# Designing a minibinder against the methyltransferase RsmD

The binder covered a patch of RsmD where helices, a strand and a proline-rich loop presented leucines and other nonpolar side chains alongside positively charged arginine and lysine. This target is the 16S rRNA (guanine(966)-N(2))-methyltransferase from Alphaproteobacteria, and the binder was a helical protein of 63 residues. Every structure and binding outcome here came from computation, and nothing was measured.

Target sequence: MRIVGGRFRGKKLQAPREWDGRPTSDRTRESIFNILAHGIEGGDPAGDGADGLGVLDLFCGTGALGLEALSRGADRAVFIDADPVALRAVKANAGAMGLARAIVALSLDATRLAPPPRLVRAPFDLAFLDPPYHQDLAAPALLALAQRGWLAPGAVVVLEQAADEKPPALPAFEALDNRTYGAAQVTFLRHRG

Starting binder: MTKEEIDKLSNEEFLEFLVHDADEYGYEIEKTSVYKAYLQTGEMSDEGYAELRKDFDEHLASR

Backbone model:
């Protein structure tokens, strides 16, 4: 697994042996960021994908999505995962990229977020959600983000699920696009604000 | 950073230092009850900041 674009293109990302999570493929990640950079139907608040944005990476695993965003010009990234092993890997990967001061890594349950602490500098214009497949965690995480003030109006949320899962339909979010990548699907959502 | 420089930090600057830089001193803010409560509520009181400063000072003294 490696950074596919931006300043750190080709940098390898490490996953600890005791971490048994599912990484997003390099090709899927490249496609996601190409879509963000070239706009999506219904508008892209960044215009150039992640450039200049604060980014939120929920169920972040080793941080591949948030670190890719930083490589492509995001100003800062906040990483949330309930597994402290994953967050140690995020910090190690960011450190190897010289990005330690651009990140905050939090061991939290993304489905039960409190209002954002000032430390994270919410709200966010771009968020990635990559919950474990088939555990129905996407909808509660999206609701927490919208209800607790983590997302700016018009924020784009990139949700990965298994291809056979049903994307959530929530009043606070508009579906902008959906793409299938083998066993995965990715839904692009906009926070109605 | 010197202890003198650390003591001059505002509460917000001190929290940033603990989050990003204090591992060089062997200090792990993530294990403190004050920080855990902060993340679970979204708020840090002045008493919470004072407790973190005391805890960090005690950590340095025990090294």

Each candidate carried replacements in the binder and was compared with the running best, initially the starting design.

## 1. Glu16→Lys/Glu30→Tyr

With Glu16→Lys/Glu30→Tyr, the binder was predicted to hold the target far less firmly. Glu16, in the second helix, had only grazed target Leu119 and Arg121, while Glu30, in a loop, had formed a salt bridge with target Lys91. The candidate could not be placed reliably. Both replacements removed negative charge near basic residues, so either could have been responsible.

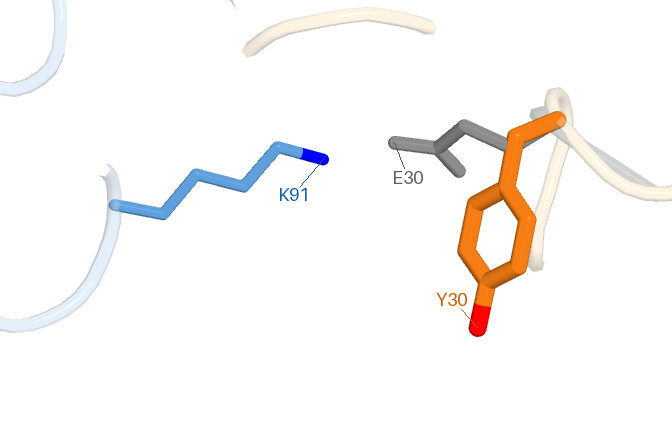
Glu30→Tyr near target Lys91, laid onto the earlier pose, with the old side chain gray, the new one orange and target residues blue. Here and below, any dashes link polar atoms that lie close in one sampled model; the description keeps to bonds found in a majority of the models.

## 2. Val19→Asp/His20→Gln

Val19→Asp/His20→Gln, in the second helix, strongly disfavored modelled binding. Val19 had rested against target Leu119, while His20 had lain against target Arg101 and hydrogen-bonded to the backbone of Ala100. No dependable complex emerged. Aspartate put charge against a nonpolar surface and glutamine lacked histidine's flat ring, but their effects could not be separated.

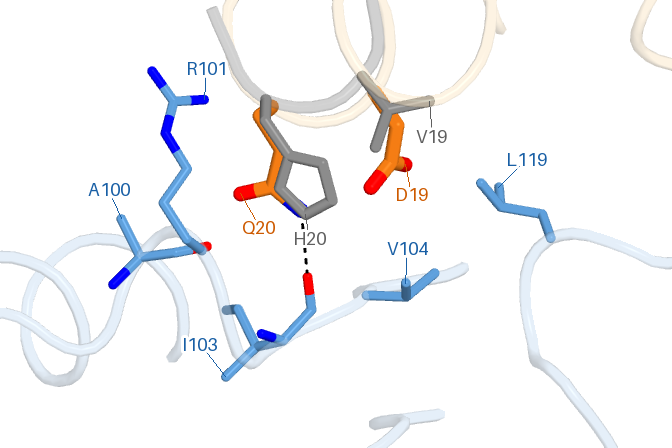
Val19→Asp/His20→Gln with target Ala100, Arg101 and Leu119.

## 3. Val19→Phe

The Val19→Phe variant was predicted to bind much less avidly than the running best. Valine had fitted against target Leu119, whereas phenylalanine left the binding mode uncertain. Both are hydrophobic, which suggested that the site had little room for a larger side chain.

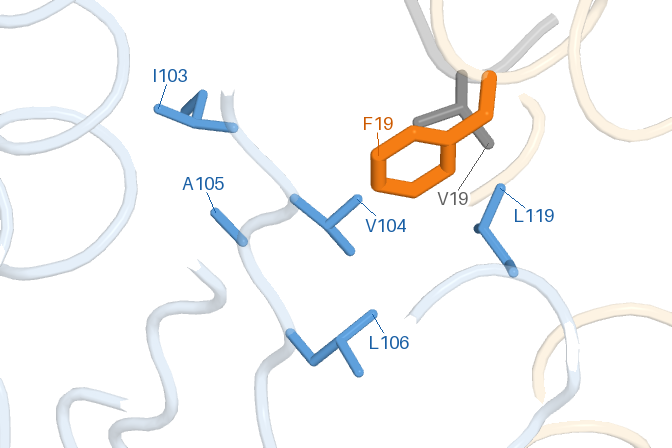
Val19→Phe with target Ile103, Leu106 and Leu119.

## 4. Tyr35→Val

Computed binding after Tyr35→Val was far worse than that of the running best. Tyr35 had reached from the third helix to target Leu119, and without it no convincing arrangement was found. Valine was probably too short to replace the ring's broad nonpolar surface.

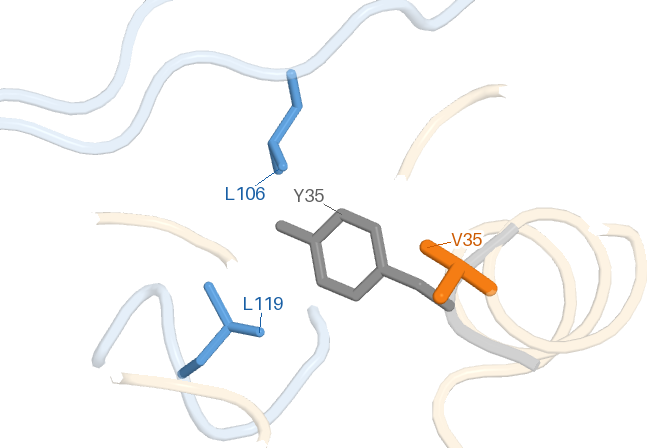
Tyr35→Val with target Leu106 and Leu119.

## 5. His20→Arg

His20→Arg was expected to lower affinity sharply. Histidine had combined a hydrogen bond to the target's backbone with contact against its Arg101, and the arginine variant had no trustworthy pose. A long, positive side chain plausibly suited neither that bond's geometry nor the like charge nearby.

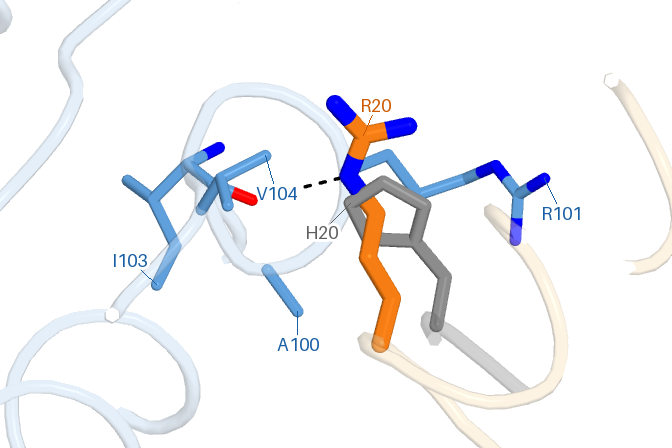
His20→Arg with target Ala100, Arg101 and Ile103.

## 6. Asp21→Ser/Gln40→Ile

With Asp21→Ser/Gln40→Ile, the binder held the target far less firmly in the prediction. Asp21, in the second helix, had paired with target Arg101, while Gln40, in the third, had only brushed target Leu108 and Ala114. The new complex was poorly defined. Losing the salt bridge was the likelier cause, although neither replacement was tested alone.

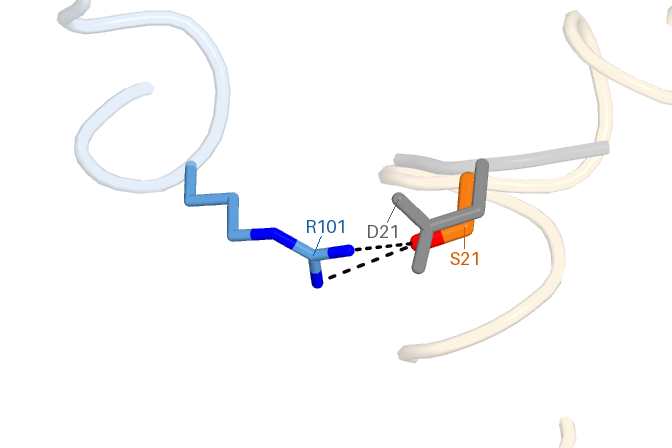
Asp21→Ser with target Arg101.

## 7. Glu30→Leu

Glu30→Leu strongly disfavored predicted binding. Leucine could not keep the loop's salt bridge with target Lys91, and the binder found no reliable position. This single replacement suggested that the charge pair mattered, and that its loss could have sufficed to explain the first candidate.

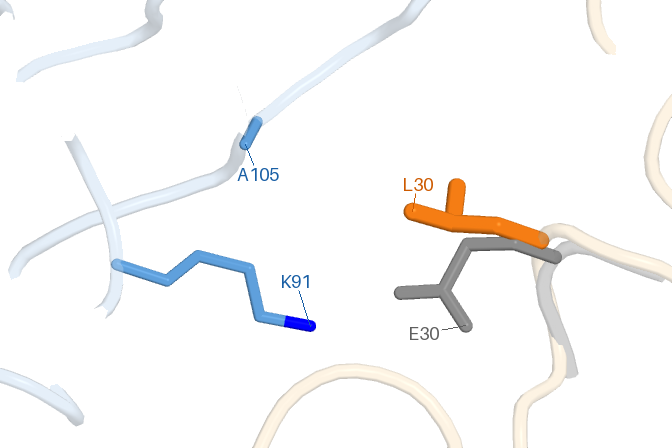
Glu30→Leu with target Lys91 and Ala105.

## 8. His20→Trp/Leu39→Tyr

The His20→Trp/Leu39→Tyr variant was expected to bind far less avidly than the running best. His20 had met target Ala100 and Arg101, and Leu39, in the third helix, had nestled against target Leu106. The candidate's placement was uncertain. Either larger ring might have crowded the interface.

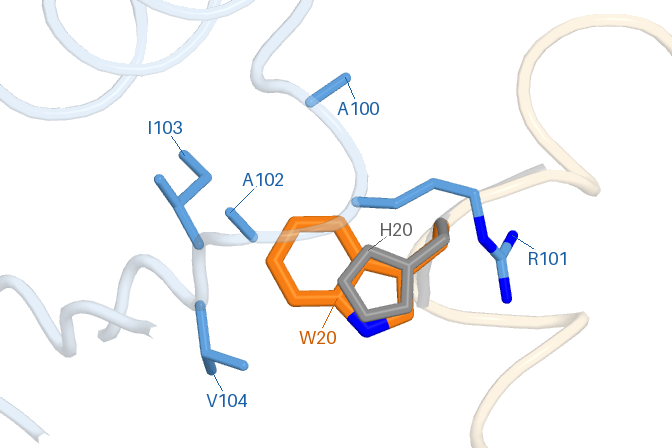
His20→Trp near target Ala100 and Arg101, laid onto the earlier pose.

## 9. Glu12→Met/Tyr35→Val

Modelled binding after Glu12→Met/Tyr35→Val was much worse than that of the running best. Glu12, in the second helix, had formed a salt bridge with target Arg118, and Tyr35 had covered target Leu119. No credible complex resulted. Since Tyr35→Val had done similar damage alone, this revealed little about methionine.

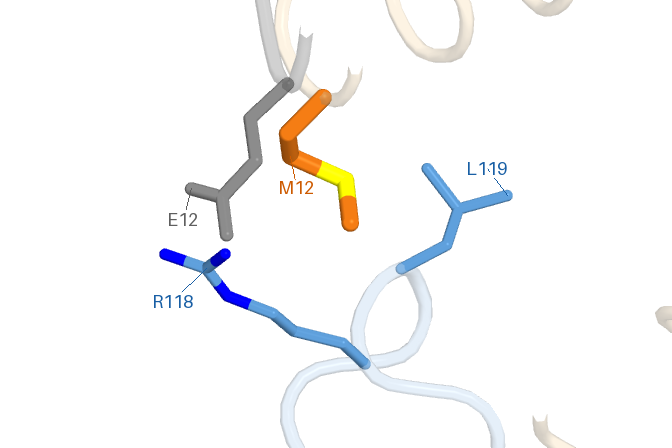
Glu12→Met with target Arg118 and Leu119.

## 10. Glu12→Asp/Ala22→Gly

Glu12→Asp/Ala22→Gly was expected to raise affinity, and this candidate became the running best. Aspartate kept the salt bridge with target Arg118, while position 22, also in the second helix, made no lasting target contact before or after. A shorter acid might have held the charge pair more rigidly, but the contacts did not explain the gain, and neither replacement could be credited alone.

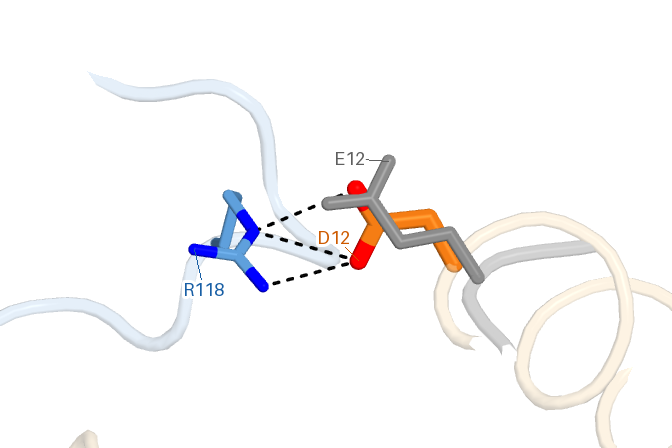
Glu12→Asp with target Arg118.

## 11. Val19→Leu

With Val19→Leu, the binder was predicted to hold the target less firmly. Leucine still lay against target Leu119, and the binder's Leu15 now settled against that residue too, so the contacts did not account for the decline. Together with the larger loss for phenylalanine, the result suggested that valine's compact shape fitted best.

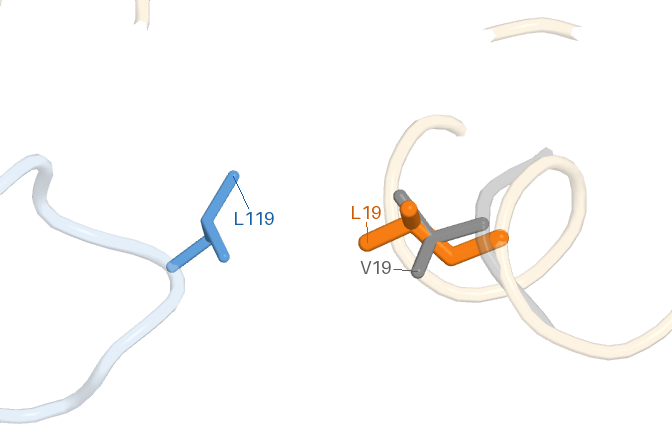
Val19→Leu with target Leu119.

## 12. Glu30→Asp/Leu39→Trp

Glu30→Asp/Leu39→Trp heavily disfavored computed binding. Glu30 had paired with target Lys91 and Leu39 had touched target Leu106, but the candidate could not be positioned with confidence. Aspartate might have fallen short of the lysine, or tryptophan might have been too bulky; the pair left this open.

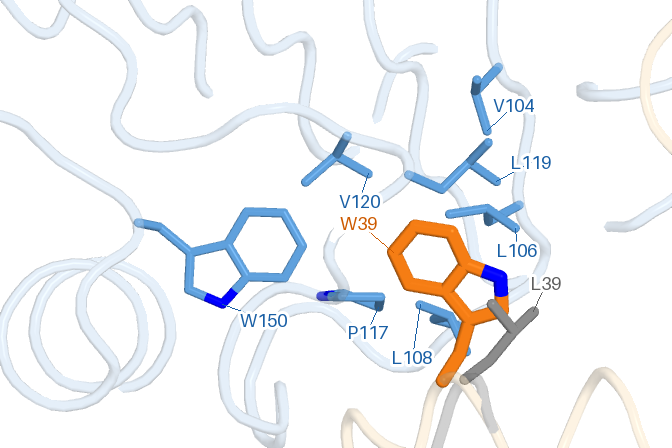
Leu39→Trp with target Leu106, Leu108, Pro117 and Leu119.

## 13. Asp12→Thr

The Asp12→Thr variant was predicted to bind far less avidly than the running best. Aspartate's salt bridge with target Arg118 gave way to a glancing contact. Threonine is similar in size but neutral, which pointed to negative charge as the important property here.

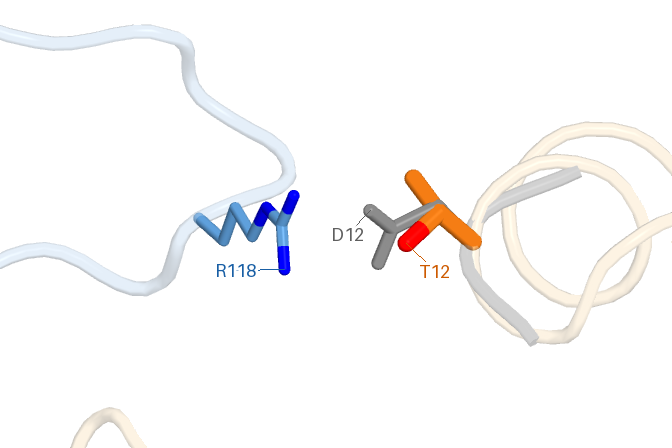
Asp12→Thr with target Arg118.

## 14. Gly42→Trp

Predicted binding after Gly42→Trp was far worse than that of the running best. Gly42, in a binder loop, had skimmed the target from Ala114 through Arg118, and tryptophan left no well-defined complex. The large ring may have collided with this proline-rich stretch, or the loop may have needed glycine's backbone freedom.

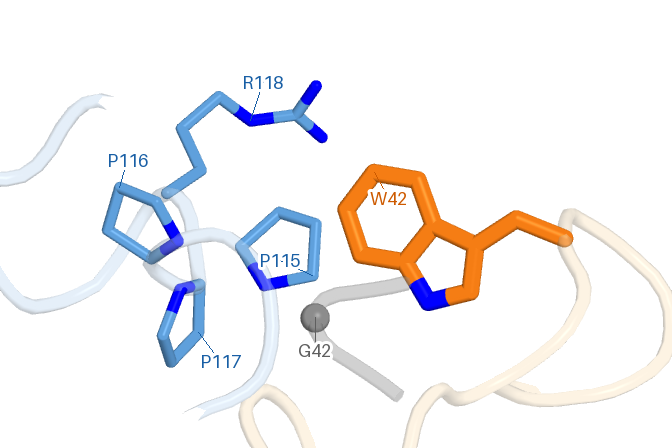
Gly42→Trp near target Pro115, Pro116, Pro117 and Arg118, laid onto the earlier pose.

## 15. Leu15→Phe

Leu15→Phe was expected to lower affinity greatly. Leu15, in the second helix, had made only slight contact with target Leu119, and phenylalanine yielded no dependable pose. Its wide, rigid ring probably could not fit the available space.

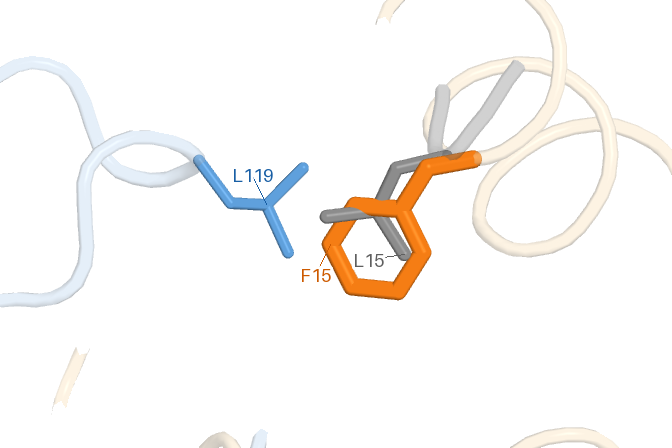
Leu15→Phe with target Leu119.

## 16. Leu15→Met

With Leu15→Met, the binder was predicted to hold the target more firmly, and the replacement was kept. Methionine packed against target Leu119, which leucine had only grazed. Its slender, flexible chain could plausibly reach that surface without the crowding inferred for phenylalanine.

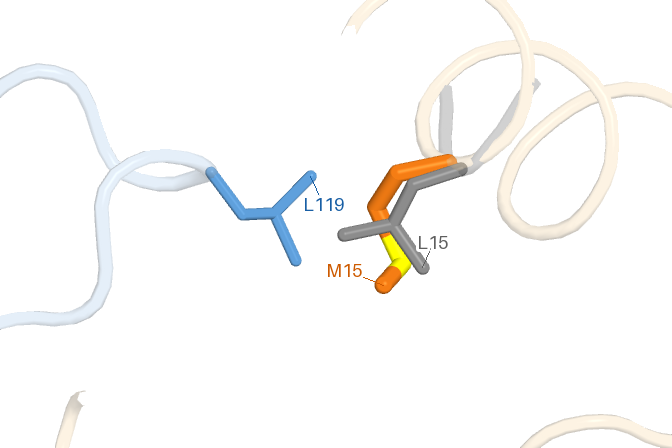
Leu15→Met with target Leu119.

## The final design and the target's preferences

The best design overall carried Glu12→Asp/Leu15→Met/Ala22→Gly. Its predicted binding was far better than that of the starting design, and its interface was modelled with confidence.

Final binder: MTKEEIDKLSNDEFMEFLVHDGDEYGYEIEKTSVYKAYLQTGEMSDEGYAELRKDFDEHLASR

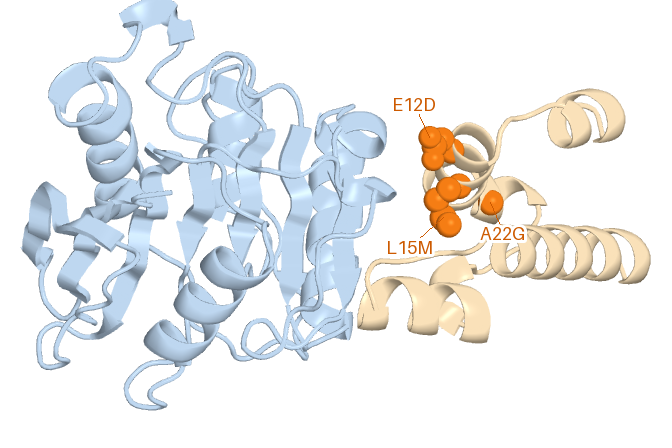
The final complex, with the target pale blue, the binder pale orange and side chains that differ from the start as orange spheres.

The predictions favored a closely fitted nonpolar cluster around target Leu119: flexible Met15, compact Val19 and aromatic Tyr35 from the binder. Binder Tyr38, never varied, lay against target Pro117 and Leu119 and hydrogen-bonded to the backbone of Arg118 and Leu119. Binder Leu39 covered target Leu106, though it was never replaced alone.

Around this cluster, they favored binder acids facing target bases: Asp12 with Arg118, Glu30 with Lys91 and, on weaker evidence, Asp21 with Arg101. Histidine remained the preferred residue at binder position 20, where it lay against target Arg101 and, in the final model, hydrogen-bonded to the backbone of Ile103 instead of Ala100.

The changes to avoid in the binder, by these predictions, were neutralizing those acids, putting arginine at 20, shortening Tyr35, enlarging Val19, and placing bulky rings at 15 or 42.